# Redesigning a minibinder against a Streptomyces PucR helix-turn-helix protein

The starting design was a 94-residue minibinder that laid four strands across a largely helical patch of its target, a PucR C-terminal helix-turn-helix domain-containing protein from an unclassified Streptomyces.

Target: MRWAETAVQLIKKDLLPQGEVLHCTERVEELVLLPAQELIDASARRCLAPLDGLSPTQSRRLAETLLAWIETPGGAPEVAARLGVHPQTARYRLRQIRELWGDAIDEPDQRFEMLLVLRAQRLRGDLAPAQD

Starting binder: SNERSVELQAMFSDGSDVAVQVDIDGDTIWLYVDFMRGDESLGKVRLKTKDKQEVINTLRKAGEERLKKIEDPKVREEVIEAMEEIEKEVRGFL

Predicted complex (target, then binder):
């Protein structure tokens, strides 16, 4: 029942839909990540620090691209498809990401932490949903 | 939200490219200009300002600085034409 109480609090904050029947075992990511926003924000300040100083639009754009790249085994064309952009645009954004993070984006533990942070940001509405 | 943005790109026959982004949030304007060949930077410019004319002046200067480093006349002409079109688009966007 503790995760049902968590779900109610998230609904009150508009982080989960109200008026729907919730199957909590189908919402594990939301129930784990969304209650931990302070910890997520602390981790984001560290692992997404290279985005500091960019415009809000550019920061969000590159964060969405980074998330798509971490989630995508196929590379730039599949990243472009997930983002709904031309492949050349995805290539440019991925070049900017490599410049900002260097080899850190290839480190497994770093990628996992970025994945957690970026997934949480998407779930709470900071980043656009993925396209399938 | 008062966010607006434009992304502009061109590729050149020597394998280089340019990306120009202009983001507006409220009265603040960010300009990003990146000349690249693959993963190699050939020059980049960043500007944060409230002055629209400064955006145009900086964009033009970035193109002029890049042109100083291009010897191939065909590539030079391509860059000139692309930067003129990009400036036109940015003026209309601002």
């Amino acid at each position: 029942m503790r995760w049902a109480e968590t779900a109610v609090q998230l609904i009150k904050k508009d982080l989960l839909p109200q008026g729907e029947v919730l199957h909590c075992t189908e919402r594990v990511e939301e129930l784990v990540l969304l209650p931990a926003q302070e910890l997520i924000d602390a981790s984001a300040r560290r692992c997404l620090a290279p985005l500091d100083g960019l415009s809000p639009t550019q920061s969000r754009r590159l964060a969405e691209t980074l998330l798509a790249w971490i989630e995508t085994p196929g590379g730039a064309p599949e990243v472009a498809a997930r983002l709904g952009v031309h492949p050349q645009t995805a290539r440019y954004r991925l070049r900017q990401i490599r410049e900002l993070w260097g080899d850190a984006i290839d480190e497994p533990d770093q990628r996992f932490e970025m994945l957690l942070v970026l997934r949480a940001q998407r779930l709470r509405g900071d980043l656009a949903p993925a396209q399938d | 939200s008062n966010e607006r943005s434009v992304e502009l790109q061109a590729m050149f026959s020597d394998g280089s490219d340019v990306a120009v982004q202009v983001d507006i949030d409220g009265d603040t304007i960010w300009l990003y200009v990146d000349f690249m060949r693959g993963d190699e930077s050939l020059g980049k410019v960043r500007l944060k300002t409230k002055d629209k004319q400064e955006v145009i002046n900086t964009l033009r200067k970035a193109g002029e600085e890049r042109l100083k480093k291009i010897e191939d006349p065909k590539v030079r002409e391509e860059v000139i034409e692309a930067m003129e079109e990009i400036e036109k688009e940015v003026r209309g966007f601002l």

The binder's W30 and Y32 rested against target L54 to Q58, while A19, Q21 and D34 surrounded target Y92. Salt bridges reached the target's R60, R61, R93, R95 and E99.

All structures and binding outcomes here are predictions, with no experiments behind them. Each round made swaps in the best binder so far, called the reference.

## Round 1: E7L

The binder's E7 formed salt bridges with target R61 and R93. With leucine there, predicted binding was essentially unchanged, so the reference stayed. L7 packed against target T89 and Y92 instead, perhaps offsetting the lost charge pairs.

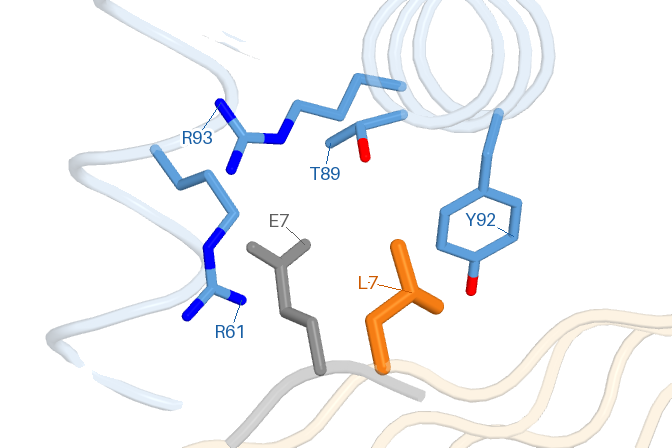
E7L near target R61, T89, Y92 and R93, with the old side chain gray, the new one orange and target residues blue. Dashes in these pictures mark polar contacts in a single prediction; the description keeps to bonds found in a majority of the models.

## Round 2: D25H/D34L

D25 grazed target P56, while D34 hydrogen-bonded to target Y92 and sat near the like-charged E99. Computed binding went up, making this the reference. H25 packed on target P56, and L34 on R95. Removing an acid beside E99 plausibly helped, though the swaps were not tested separately.

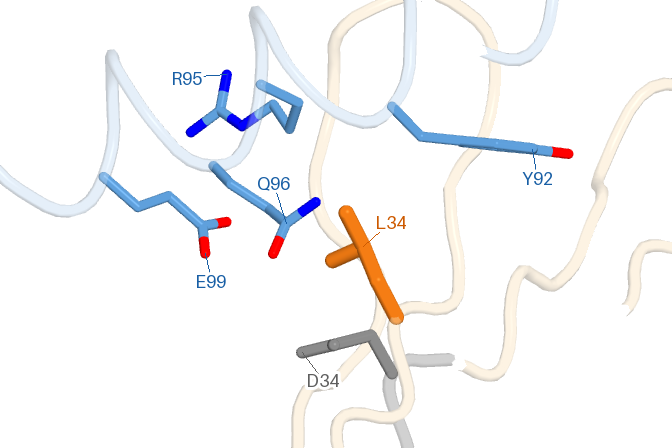
D34L among target Y92, R95, Q96 and E99.

## Round 3: S5V/D39E

S5 hydrogen-bonded to target R61, and D39 made a backbone hydrogen bond to target R95. The pair was predicted to bind more weakly and was dropped. No reliable pose emerged, leaving the cause unclear.

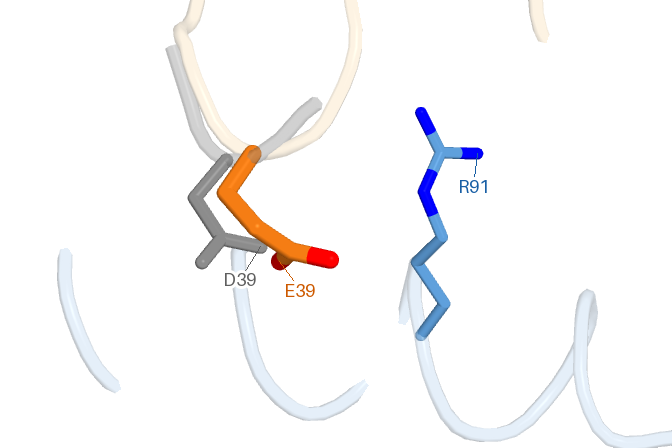
D39E beside target R91.

## Round 4: W30S/M36D

W30 covered target L54, S55 and P56, and M36 lay against target Y92 and R95. These swaps were computed to be strongly unfavorable and were discarded. The binder could not be placed with confidence, probably because small polar side chains replaced bulky packing groups.

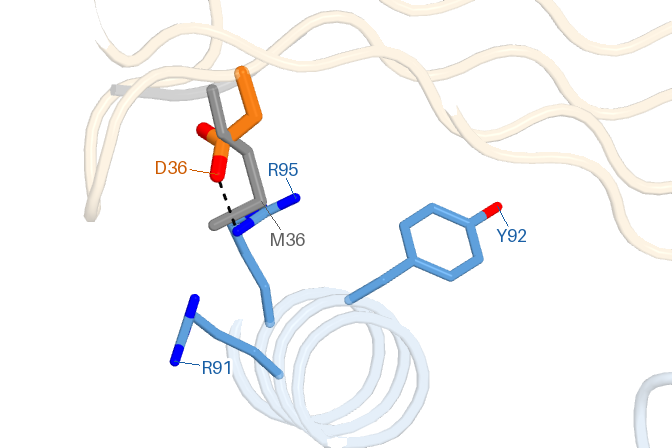
M36D with target R91, Y92 and R95.

## Round 5: S5Y/M11N

S5 had its hydrogen bond to target R61, while M11 only brushed target Q88. Computed binding held about level, and neither swap was kept. Y5 packed on target R61 and N11 hydrogen-bonded to Q88, apparently for no net gain.

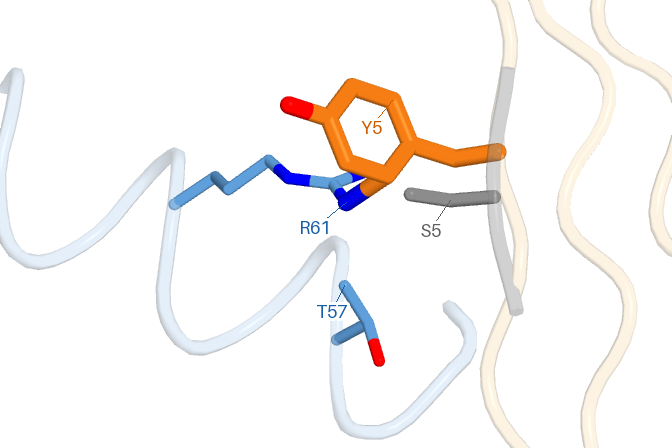
S5Y near target T57 and R61.

## Round 6: Y32V

Y32 made only glancing contact with target Q58 and Q96. Predicted binding was weaker with valine, so tyrosine stayed. The variant's pose was uncertain. Such light contacts hardly explain the loss, though the ring may fill space or support its neighbors.

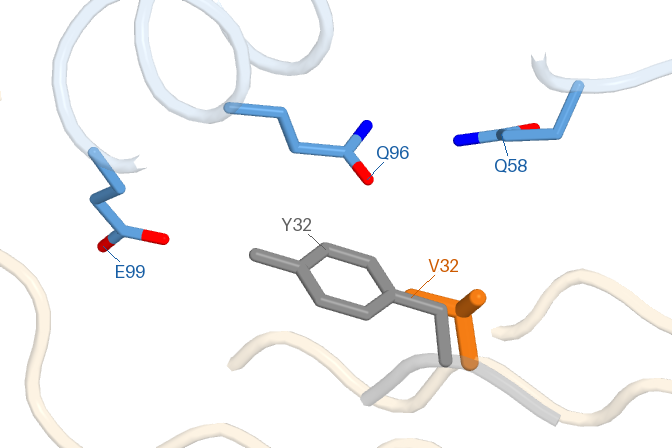
Y32V with target Q58, Q96 and E99.

## Round 7: E7W/Q9R

E7 paired with target R93, while Q9 hydrogen-bonded to target T89 and packed on Y92. Computed binding went down, and the reference stood. There was no dependable pose, but removing an acid and adding an arginine may suit this arginine-rich surface poorly.

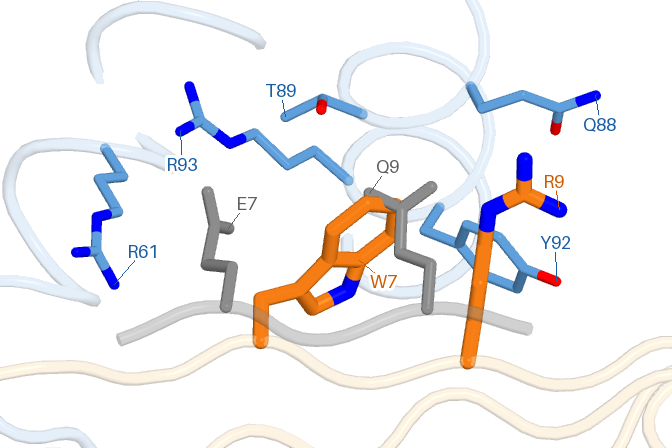
E7W/Q9R facing target R61, Q88, T89, Y92 and R93.

## Round 8: A19Y/Q21E/T28I/S41T

A19 packed on target Y92, Q21 hydrogen-bonded to target Q58, and S41 to target E99. T28 had no lasting target contact. This variant was predicted to bind much more tightly and became the reference.

Y19 offered target Y92 an aromatic ring, and E21 added a salt bridge to R61 while keeping the Q58 bond. T41 retained the E99 bond, and I28 stayed off the interface. The binder's R46 also engaged target L54 and Q96. The ring and charge pair are plausible contributors, but neither was isolated.

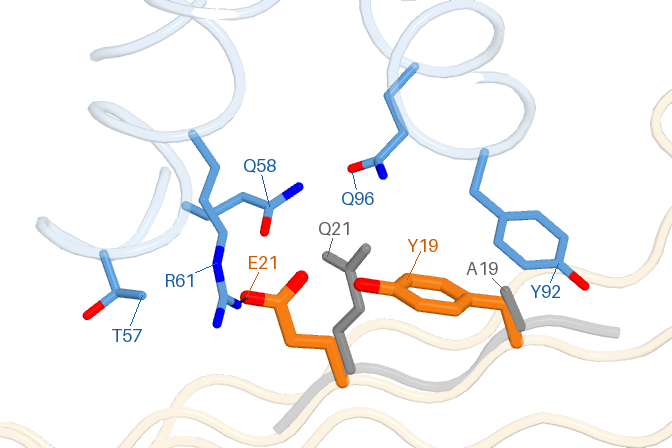
A19Y/Q21E among target T57, Q58, R61, Y92 and Q96.

## Round 9: E3Y/H25I/G38Q/R46F

E3 contacted target T57 and R60, H25 met P56 and T57, G38's backbone bonded to R91, and R46 reached L54 and Q96. Predicted binding was far weaker, and the set was rejected. No convincing pose remained, possibly because several polar side chains became hydrophobic at once.

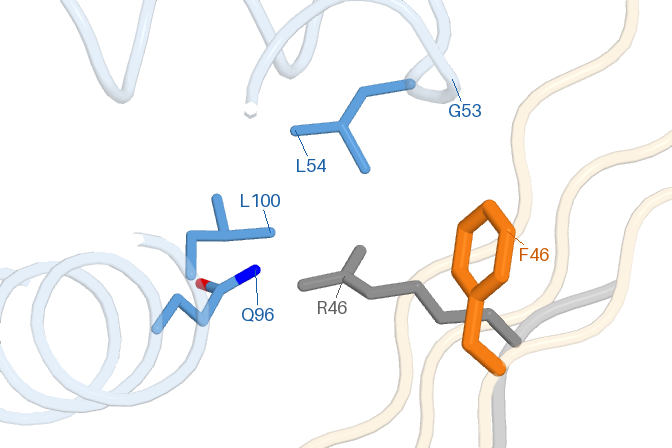
R46F near target G53, L54, Q96 and L100.

## Round 10: E3D/L34I

E3 hydrogen-bonded to target T57 and paired with R60, while L34 packed on target Y92 and R95. The swaps were computed to be unfavorable and were left behind. D3 lost steady contact, and I34 only skimmed target Y92, R95 and E99. Both changes were conservative, but aspartate is shorter and isoleucine branches closer to the backbone, so reach probably mattered.

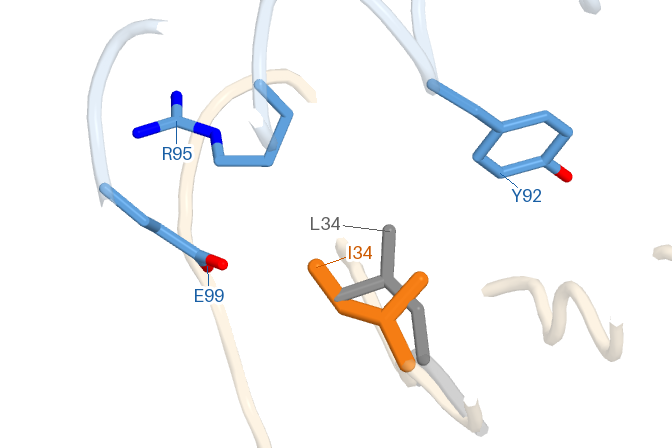
L34I beside target Y92, R95 and E99.

## Round 11: T41D/K74E

T41 hydrogen-bonded to target E99, and the binder's helical K74 lay off the interface. Computed binding fell, so neither swap stayed. D41 gained a salt bridge to target R95, and the binder's R46 gained one to E99. Trading the threonine bond for an acid near E99 may have cost more, although K74E could have contributed.

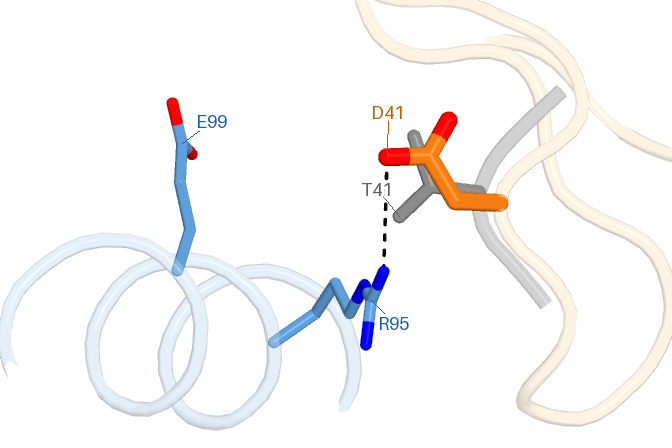
T41D with target R95 and E99.

## Round 12: D17L/Y19M

D17 hydrogen-bonded to target Q88, and both D17 and Y19 packed on target Y92. The variant was predicted to bind much more weakly and was set aside. L17 made no steady contact. M19 still met Y92, but the binder's Q9 and M36 no longer packed there, suggesting that the cluster around that ring had loosened.

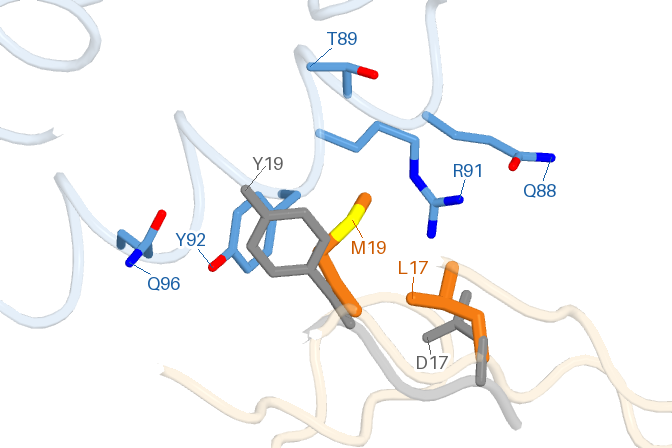
D17L/Y19M near target Q88, T89, R91, Y92 and Q96.

## Round 13: M36Q/T41N

M36 packed on target Y92 and R95, and T41 bonded to target E99. Computed binding dropped sharply, leaving the reference in place. The pose was unresolved. As in round 4, position 36 had turned polar, hinting that it needs a hydrophobic side chain, though it never changed alone.

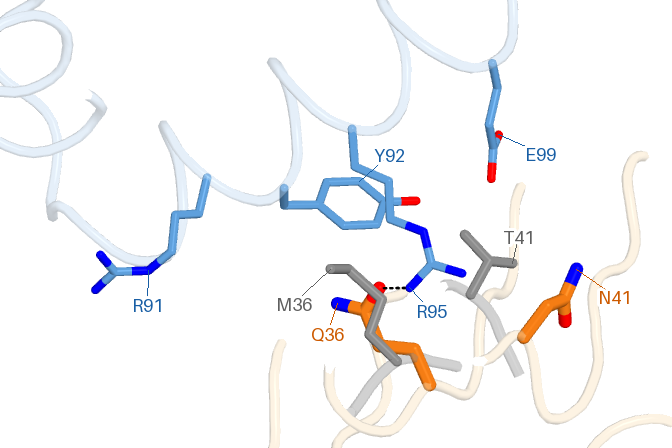
M36Q/T41N with target R91, Y92, R95 and E99.

## Round 14: L34Q/G38H/K44E/R46P

L34 lay on target Y92 and R95, G38's backbone bonded to R91, K44 paired with E99, and R46 touched L54 and Q96. The combination was computed to be highly unfavorable and was not kept. It gave no trustworthy pose. Likely liabilities include an acid facing target E99 and a proline within a strand.

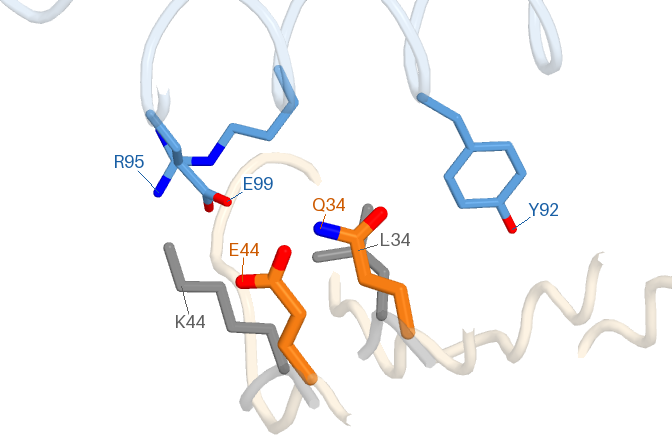
L34Q/K44E near target Y92, R95 and E99.

## Round 15: M11Q/D17S

M11 brushed target Q88, while D17 bonded to Q88 and packed on target Y92. Predicted binding was stronger, and this became the reference. Q11 touched target Q88 and Y92 only lightly, whereas S17 both packed on Y92 and hydrogen-bonded to it. That bond may explain the gain, but the swaps came together.

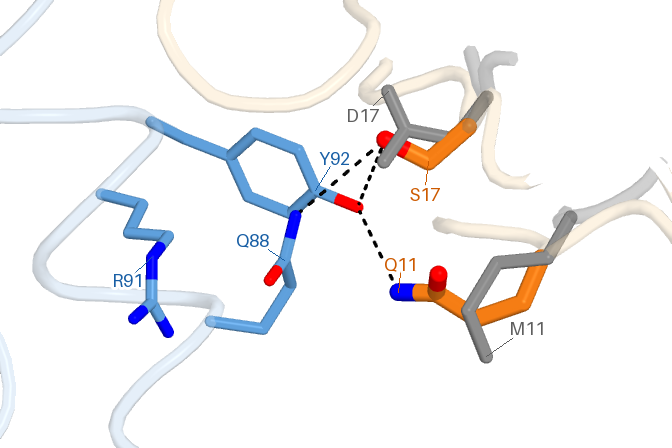
M11Q/D17S beside target Q88, R91 and Y92.

## Round 16: G38D

In this reference, the loop residue G38 had no persistent target contact. Computed binding rose with aspartate, which was carried forward. D38 only grazed target R91, but the binder's M36 now packed against that arginine too. Charge attraction may have drawn the loop closer.

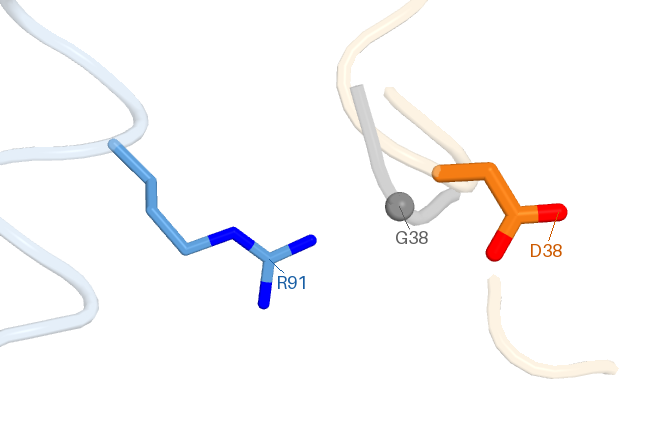
G38D next to target R91.

## Round 17: S13R/E54K

Neither the binder's loop residue S13 nor its helical E54 steadily touched the target. Predicted binding stayed about the same, and the reference was retained. The new side chains also lay off the interface, which probably explains the indifference.

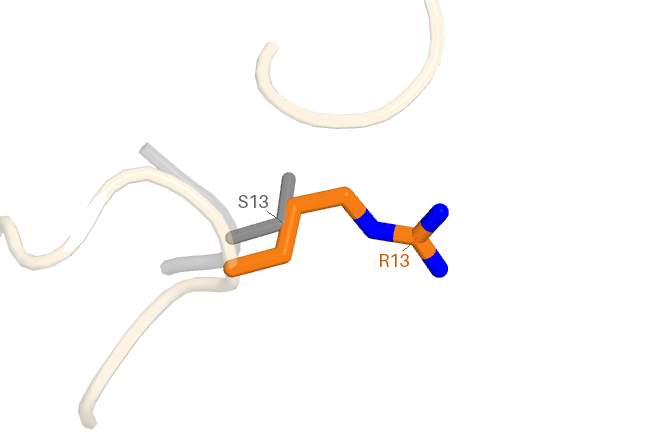
S13R, with no target residue close enough to draw.

## Round 18: S17I/H25N/W30L/T41Q

S17 bonded to target Y92, H25 met P56 and T57, W30 spanned G53 to P56, and T41 bonded to R95 and E99. Predicted binding was much weaker, so the set was dropped. No pose could be assigned confidently. Losing the tryptophan is one suspect among several.

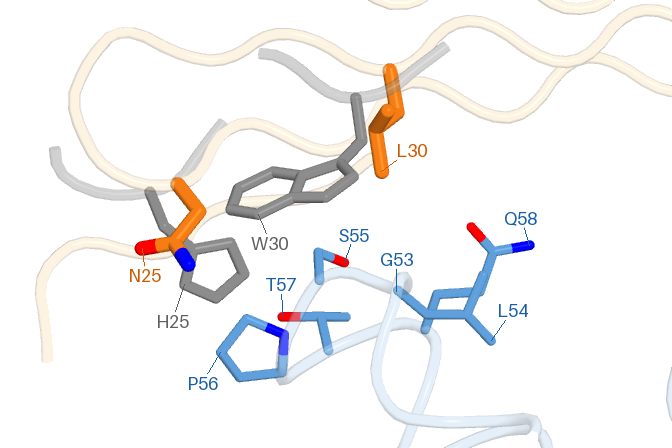
H25N/W30L along target G53 to Q58.

## What the predictions favor

The best design came from round 16 and carried D25H/D34L, A19Y/Q21E/T28I/S41T, M11Q/D17S and G38D. It was predicted to bind far more tightly than the start, with a confidently modelled interface.

Final binder: SNERSVELQAQFSDGSSVYVEVDIHGDIIWLYVLFMRDDETLGKVRLKTKDKQEVINTLRKAGEERLKKIEDPKVREEVIEAMEEIEKEVRGFL

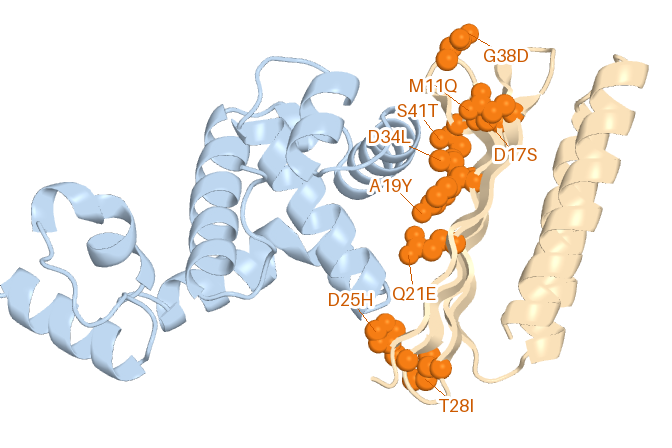
The final complex, with the target pale blue, the binder pale orange and the changed side chains as orange spheres.

The predictions favor surrounding target Y92 with an aromatic ring at binder position 19, hydrophobic leucine and methionine at 34 and 36, and hydrogen-bonding partners at 9 and 17. At the other end, they favor W30 and H25 against target G53 to T57, with Y32 and R46 near target Q96.

Charge should match locally. Binder E7, E21 and D23 met target R61, and D38 and D39 sat by R91, while target E99 was served by binder K44 and the hydroxyl of T41.

The predictions argue against acids near target E99, polar residues at binder position 36, smaller side chains at 30 or 32, and a change of branching at 34. Only Y32V and G38D showed an effect as single swaps, so the other preferences remain inferences from grouped changes.